The nanobody described here covers a surface of the Pseudomonas addiction module antidote protein formed by an N-terminal loop and the helices that follow it. Aromatic and small aliphatic side chains lie among many glutamates and aspartates, so the surface is partly nonpolar and partly acidic. Every structure and binding outcome below comes from computational prediction, not measurement.

Target sequence: MAEQFTRFDAAEFLKTPEEMAAYLDACFEEDAGDGVLIRAALNDIARAQGMTQVARDAGLGRESLYKALSSTGNPEFATIMKVMKALGLRLHATAI

Starting nanobody sequence: DVQLVESGGGLVQPGGSLRLSCAASGFTFSDYSMSWFRQAPGKEREFIGAINRSGGTTYYADSEKGRFTISRDNSKNTLYLQMNSLRPEDTAVYYCAAYRHISGEEGRLLHYWGQGTLVTVSS

This is the structural model for those sequences.
Amino acid sequence: MAEQFTRFDAAEFLKTPEEMAAYLDACFEEDAGDGVLIRAALNDIARAQGMTQVARDAGLGRESLYKALSSTGNPEFATIMKVMKALGLRLHATAI
Amino acid sequence: DVQLVESGGGLVQPGGSLRLSCAASGFTFSDYSMSWFRQAPGKEREFIGAINRSGGTTYYADSEKGRFTISRDNSKNTLYLQMNSLRPEDTAVYYCAAYRHISGEEGRLLHYWGQGTLVTVSS
């Protein structure tokens, strides 16, 4: 038996809405409650799908999307919803 | 050492069923989301589905709709894949994977793979 340690390569694993949803859910479970991992997860997904294409689908400038999802970004909720829709994702709430 | 060991693969006839197991050790299993992938010869790895840390939420690739069920038993550090109505197209090496985010900015995700178990669906 053998094991493999590897850093996550978003381009290799974030190809379908189901994979994106599973990844985002894992980040929700891990997030400290401040949304840092959620923004990072959306950045990973957007980069894997193509930042220019995601911006176009979300009705945002590419620079605006890049800044919003960056490590120093603080995107408005409306921006998050546009990005989610562009990625083919819908927010859903469950009890913890 | 981290280990993910798949088992339960084998030869099965079309229409048959198999249950795969993935035994985990060397890490806190309940802290990780888990997933199943498969790889047929000459093809890229294909996502099958995933399950969250508690086992309360599952995700499936559209192509596997209704045929496969993912579950986990955190008390036994084991992930499962129940496969029904198997087809020759399901022939592949099946891998489990474990993943979580790591706190801090470097190495945002740890990702472990098993070695795989071969499933052959043939008359």

Numbering is sequential along each chain and follows no antibody scheme. Target residues are labelled as such, and all others belong to the binder. At the start, CDR2 lies against target Asp25 and Glu29, while CDR3 reaches target Phe5, Phe8, Phe13, Tyr23 and Glu30. Each trial modifies the best design so far, called the baseline, and is compared with it.

Trial 1 combines R53K, G107L and Y112F. Arg53 forms a salt bridge and hydrogen bonds with target Glu29, Gly107 has no steady partner, and Tyr112 rests on target Phe5. The substitutions are about neutral with respect to predicted affinity and are not kept. Lys53 gives up the hydrogen bonds and pairs with target Glu30, Leu107 reaches target Leu37, and Phe112 stays on target Phe5. Gains and losses may cancel.

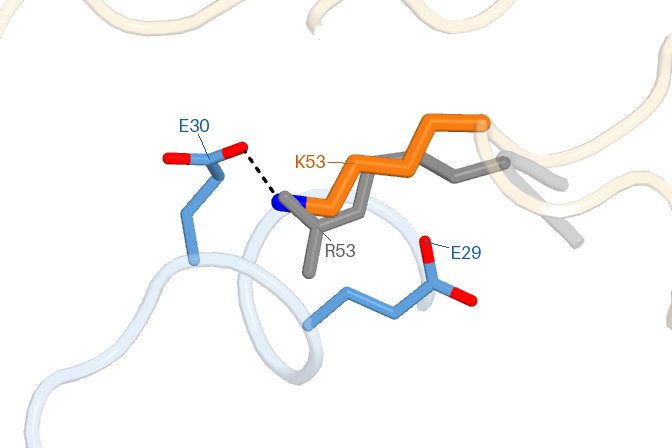
R53K is shown with the old side chain in gray, the new one in orange, and target Glu29 and Glu30 in blue. Only one of the repeated predictions is pictured each time, with dashes for its possible hydrogen bonds; the text goes by what most predictions agree on, which may be fewer bonds.

Trial 2 makes N52R and H111S. Asn52 hydrogen-bonds to target Glu29, and His111 lies against target Thr6 and Phe13. Introduced into this binder, the pair is a roughly neutral change for modelled binding. Arg52 forms a salt bridge with target Asp25, while Ser111 touches target Phe8. The new charge pair may offset the loss of the ring.

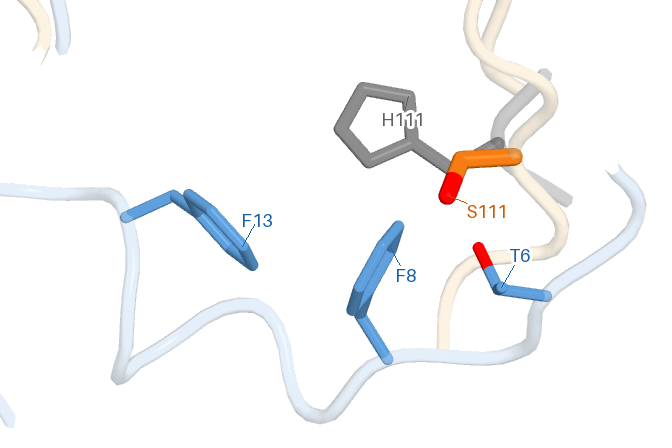
H111S is shown with target Thr6, Phe8 and Phe13.

Trial 3 tests S33R, Y59L and Y112F. Ser33 grazes target Ala26 and Glu29, and Tyr112 contacts target Phe5. Tyr59 covers target Ala21 and Ala22 and hydrogen-bonds to target Asp25. The set leaves the predicted hold on the target looser. No reliable pose emerges, although leucine's lack of a flat ring and hydroxyl is one plausible cost.

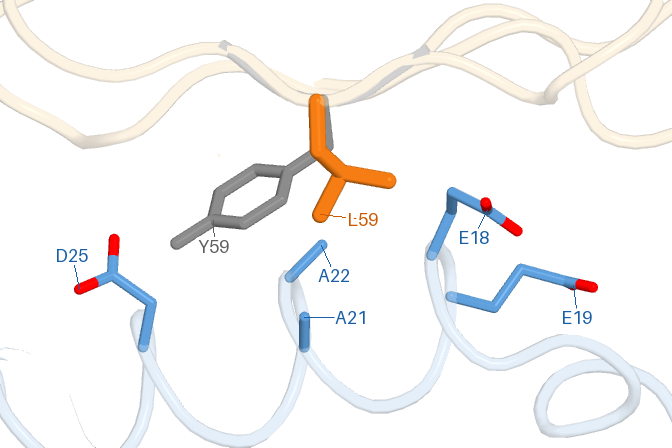
Y59L is laid onto the baseline pose near target Ala21, Ala22 and Asp25.

Trial 4 pairs A50R with R53K. Ala50 just reaches target Ala22, and Arg53 engages target Glu29. The substitutions reduce predicted affinity, and the binder cannot be placed with confidence. Since R53K is tolerated in trial 1, suspicion falls on Arg50, which may be too long for its site.

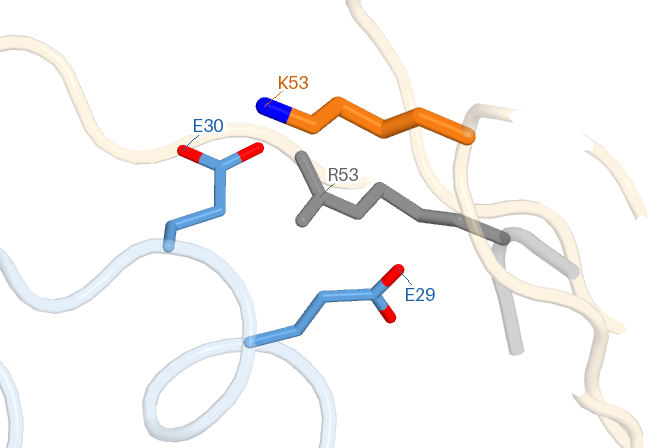
R53K is shown with target Glu29 and Glu30.

Trial 5 makes N52D, Y59Q and L109Y. Asn52 and Tyr59 hydrogen-bond to target Glu29 and Asp25 respectively, and Leu109 contacts target Phe8 and Tyr23. Together the changes are a setback for computed binding. There is no dependable structure to inspect, but an aspartate beside target Glu29 could be repelled.

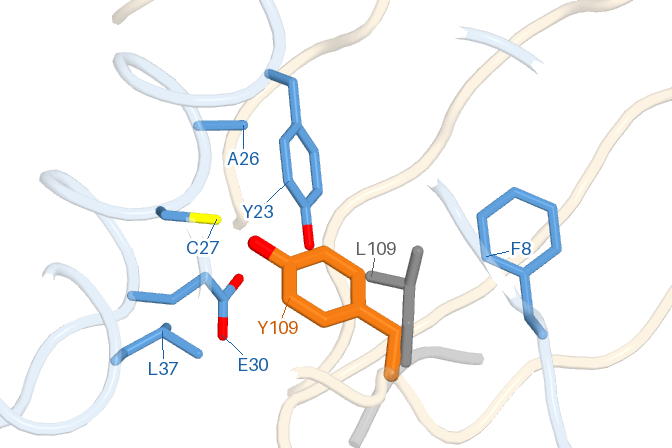
L109Y is shown with target residues including Phe8 and Tyr23.

Trial 6 introduces D31T and S54T, at positions that brush target Glu30 and Glu29 respectively. They leave the modelled hold looser than the baseline's. The pose is uncertain, and such light contacts do not explain the loss.

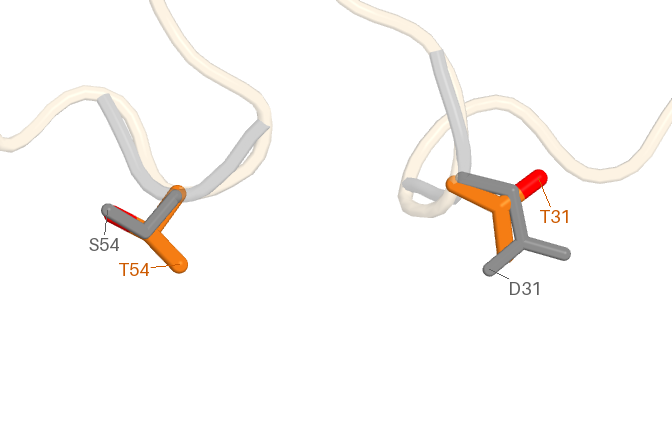
D31T and S54T are shown, with no target residue close enough to draw.

Trial 7 joins N52R to R108M. Asn52 contacts target Glu29, whereas Arg108 has no regular partner. The substitutions are essentially neutral for predicted affinity. Arg52 again pairs with target Asp25, and Met108 lies against target Arg7 and Phe8. Additional contacts in a model need not mean a better design.

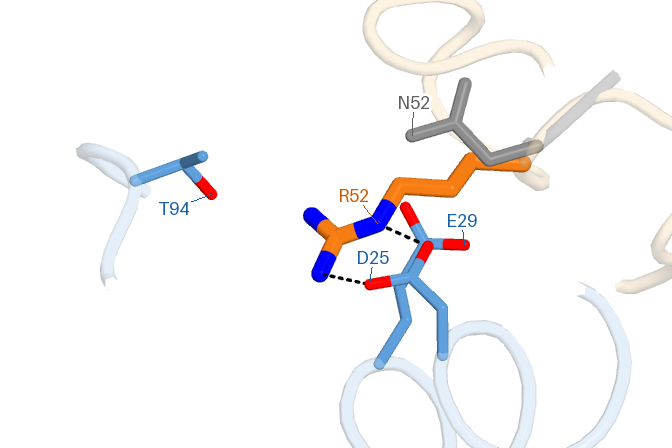
N52R is shown with target Asp25, Glu29 and Thr94.

Trial 8 combines R53Y, R100Y and H111K. Arg53 and Arg100 form salt bridges with target Glu29 and Glu30 respectively, and His111 touches target Thr6 and Phe13. In this binder, the combination is a setback for predicted binding. No pose is trustworthy, but removing positive charge opposite the glutamates is a likely cause.

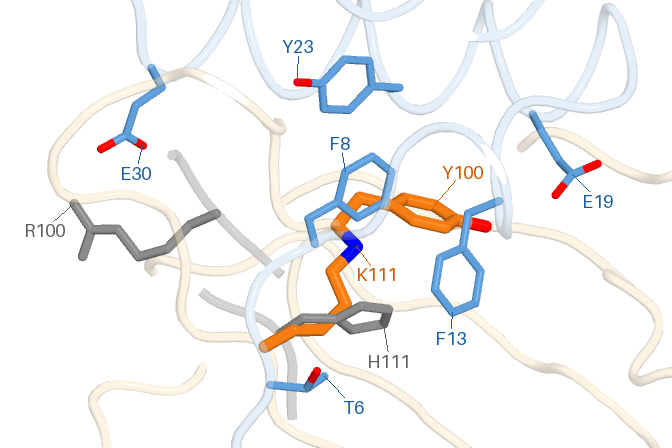
H111K and R100Y are laid onto the baseline pose near target Thr6, Phe13 and Glu30.

Trial 9 alters CDR3 with S103R, G107P and H111I. Ser103 and Gly107 make no lasting contact, while His111 rests on target Thr6 and Phe13. The set leaves the predicted hold far tighter and becomes the baseline. Arg103 forms a salt bridge with target Asp34 and lies along target Val36 and Leu37. Pro107 meets target Val36, Leu37 and Ala40, whereas Ile111 only skims target Phe5 and Thr6. Nearby, Glu106 pairs with target Arg39. The gain probably comes from covering a nonpolar helical patch with complementary charges at its edge, and proline may also stiffen the loop, but no substitution is tested alone.

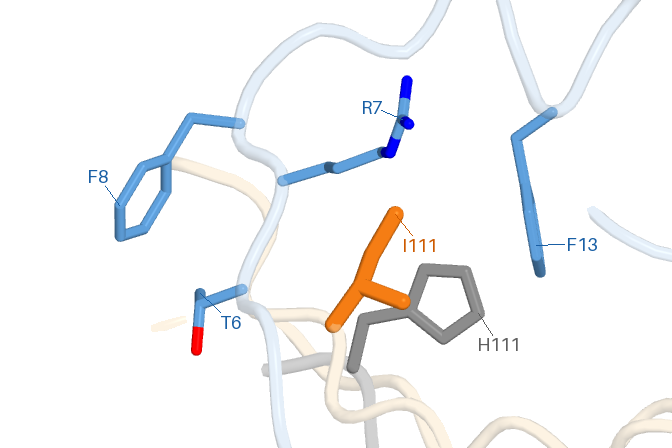
H111I is shown with target Thr6, Arg7, Phe8 and Phe13.

Trial 10 makes R53N, L110T and I111Y. Arg53 engages target Glu29, while Leu110 and Ile111 lightly touch the target's N-terminal loop. The substitutions reduce predicted affinity. Thr110 reaches target Gln4 and Tyr111 contacts target Phe5 and Phe13, but Asn53 scarcely meets the glutamates, and His101 loses target Glu30. These losses seem to outweigh the gains along the loop.

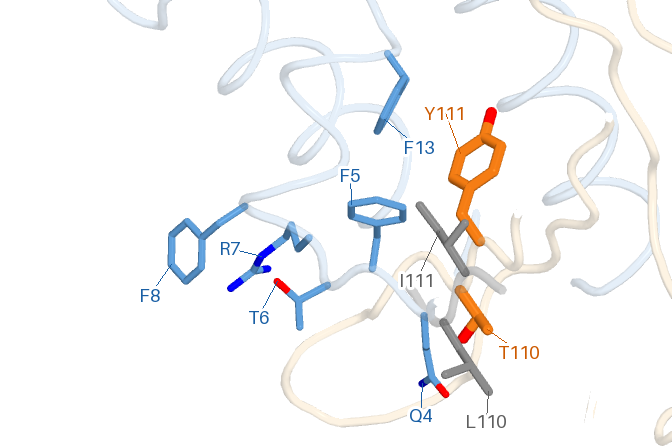
I111Y and L110T are shown with target residues including Gln4, Phe5 and Phe13.

Trial 11 tests S33D, R53Y and R100Y. In this baseline Ser33 grazes target Ala26 and Glu29, Arg53 pairs with target Glu29, and Arg100 only brushes target Glu30. The combination is a large setback for modelled binding and gives no reliable pose. Removing arginines while adding an aspartate probably suits this acidic surface poorly.

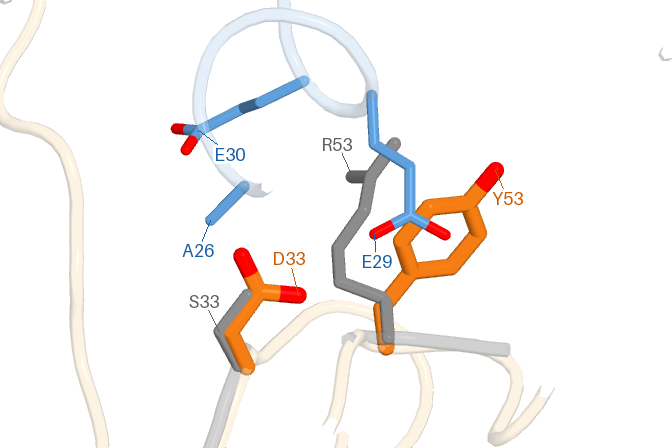
R53Y and S33D are laid onto the baseline pose near target Ala26, Glu29 and Glu30.

Trial 12 pairs T57S with H101P. Thr57 just reaches target Asp25, while His101 hydrogen-bonds to target Tyr23 and Glu30 and touches target Leu37. The pair leaves the computed hold tighter, and both substitutions enter the baseline. Pro101 sits against target Ala26, Cys27 and Leu37. Framework residues Phe37 and Phe47 gain contact with target Glu12 and Phe13 respectively, and Arg53 adds a salt bridge to target Glu30, although Glu106 loses target Arg39. Ser57 remains peripheral, so the compact, nonpolar proline is the likelier contributor, perhaps by letting the binder settle differently.

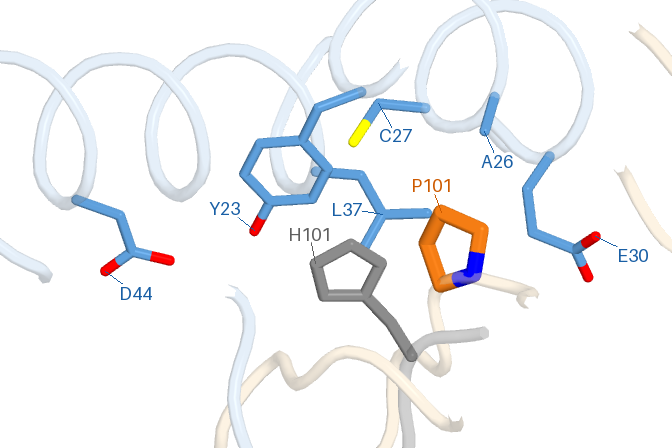
H101P is shown with target residues including Tyr23, Ala26, Cys27 and Leu37.

Trial 13 makes P101W and R103Y. Pro101 contacts target Ala26, Cys27 and Leu37, and Arg103 meets target Asp34 and Val36. The substitutions greatly reduce predicted affinity. Both aromatic residues reach target Glu30 and Leu37, but the salt bridge to target Asp34 disappears, the binder shifts, and Phe47 and Tyr99 lose target Phe13. The larger rings may push it out of position.

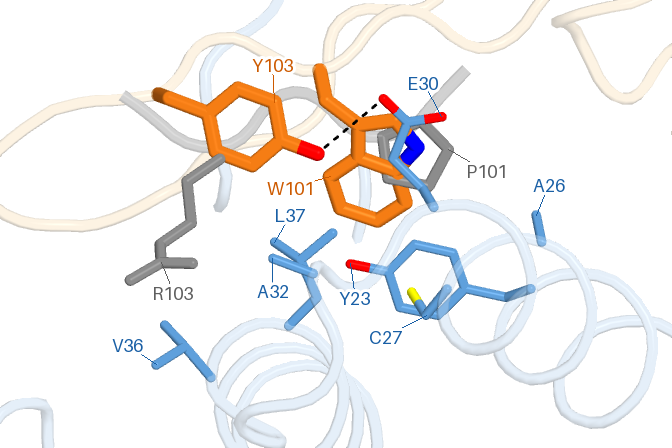
P101W and R103Y are shown with target residues including Tyr23, Glu30 and Leu37.

Trial 14 combines R53K and P101V. Arg53 now bridges target Glu29 and Glu30, and Pro101 occupies the patch around target Cys27. Introduced here, the pair is a setback for predicted binding. Val101 keeps proline's partners, but Lys53 lacks arginine's hydrogen bonds, and Arg103 parts from target Asp34. Proline may therefore matter for loop shape as well as contact.

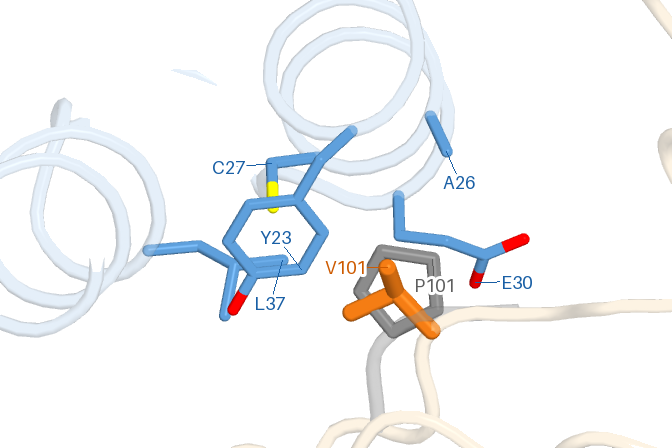
P101V is shown with target Tyr23, Ala26, Cys27, Glu30 and Leu37.

Trial 15 introduces S30G and I102V. Ser30 has no steady partner, and Ile102 grazes target Leu37. The pair leaves the expected hold much as it was and is not kept. The contacts at both positions are unchanged, suggesting that neither side chain contributes much.

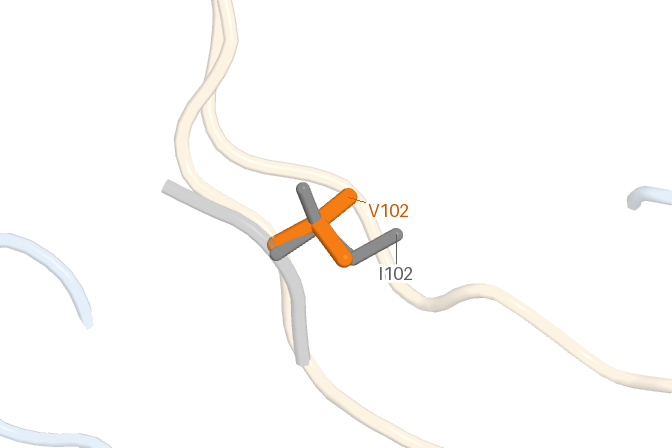
I102V is shown, with no target residue close enough to draw.

Trial 16 tests N52G, S54Q and R100H. Asn52 rests on target Glu29, Ser54 brushes it, and Arg100 pairs with target Glu30. The substitutions reduce modelled affinity. Gly52 and Gln54 make no lasting contact, and His100 replaces the salt bridge with a hydrogen bond. Poorer engagement of the glutamates is the probable cost.

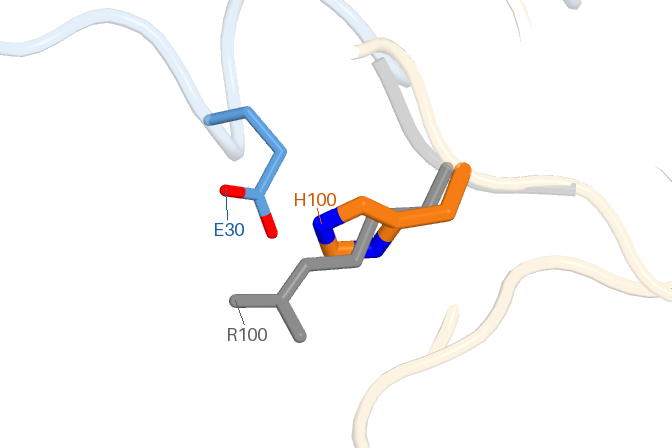
R100H is shown with target Glu30.

Trial 17 makes N52R and P101F. Asn52 touches target Glu29, and Pro101 lies on target Ala26, Cys27 and Leu37. In this binder, the pair is a severe setback for predicted binding, and the pose is unresolved. Because N52R appears in earlier neutral variants, crowding by Phe101 is the likelier explanation.

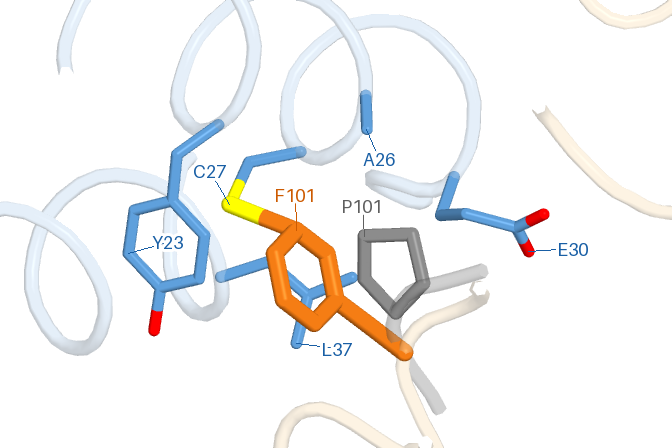
P101F is shown with target Tyr23, Ala26, Cys27, Glu30 and Leu37.

Trial 18 combines R103K, L109T and I111L. Arg103 pairs with target Asp34, Leu109 now contacts target Ala10, Phe13 and Tyr23, and Ile111 meets target Phe8 and Phe13. The set leaves the predicted hold about as it was, so the baseline stands. Lys103 preserves the salt bridge and Leu111 the nonpolar contacts. Thr109 and Leu111 form backbone hydrogen bonds with target Phe8 and Thr6 respectively, possibly compensating for lost packing.

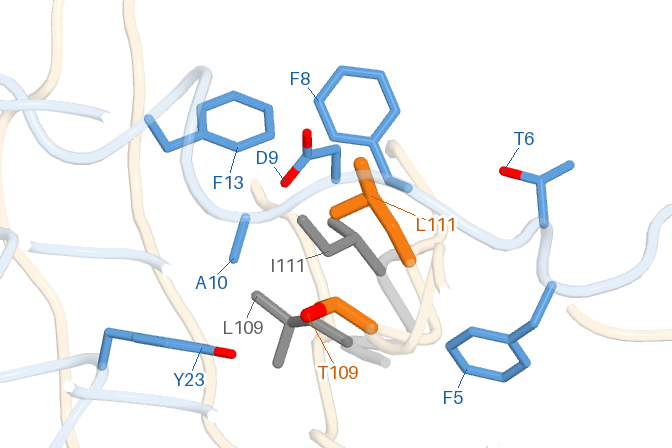
I111L and L109T are shown with target residues including Thr6, Phe8 and Phe13.

Trial 19 introduces S57I, P101L and I102R. Ser57 and Ile102 skim target Asp25 and Leu37 respectively, and Pro101 sits by target Ala26 and Cys27. The substitutions sharply reduce predicted affinity. Ile57 stays peripheral, Leu101 extends to target Ala40 and Ala41, and Arg102 approaches target Arg7. Phe37 and Phe47 lose target Glu12 and Phe13. Both added bulk and charge repulsion may contribute.

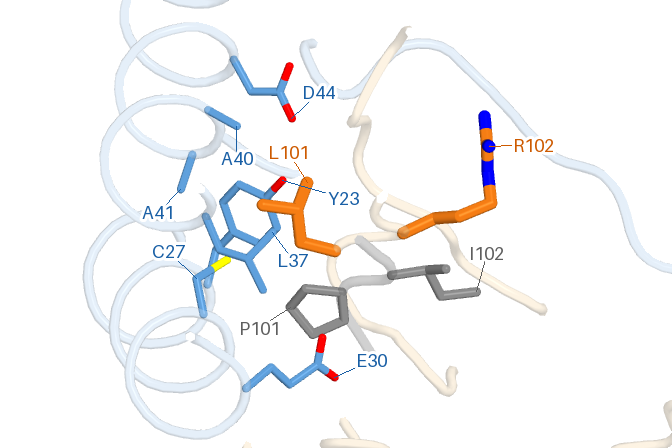
P101L and I102R are shown with target residues including Tyr23, Leu37 and Ala40.

The best design overall is that of trial 12, carrying T57S, H101P, S103R, G107P and H111I. It is predicted to bind far better than the start, with moderate confidence in the modelled interface.

Final nanobody sequence: DVQLVESGGGLVQPGGSLRLSCAASGFTFSDYSMSWFRQAPGKEREFIGAINRSGGSTYYADSEKGRFTISRDNSKNTLYLQMNSLRPEDTAVYYCAAYRPIRGEEPRLLIYWGQGTLVTVSS

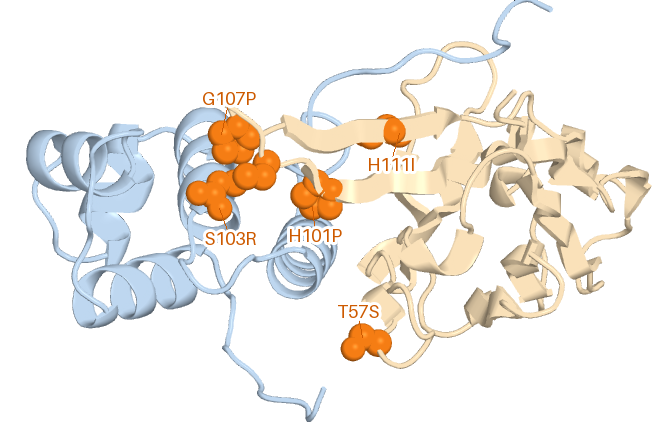
The final complex is shown with the target in pale blue, the binder in pale orange, and side chains that differ from the start as orange spheres.

The predictions favor a binder that meets this target's acidic residues with positive charge. That means arginine at positions 53 and 100, opposite target Glu29 and Glu30, and arginine or lysine at 103, opposite target Asp34. On the nonpolar helical patch around target Cys27, Leu37 and Ala40, they favor compact prolines at 101 and 107. An aliphatic residue at 111 covers target Phe8 and Phe13, supported by Leu109 and the aromatic Phe37, Phe47, Tyr99 and Trp113, while Tyr59 supplies a ring and hydroxyl for target Ala21, Ala22 and Asp25.

The predictions disfavor bulky replacements at 101, uncharged residues at 53 and 100, new acidic residues near target Glu29, and arginine at 50 or 102. Because every trial changes several residues at once, each of these preferences is an inference from combinations.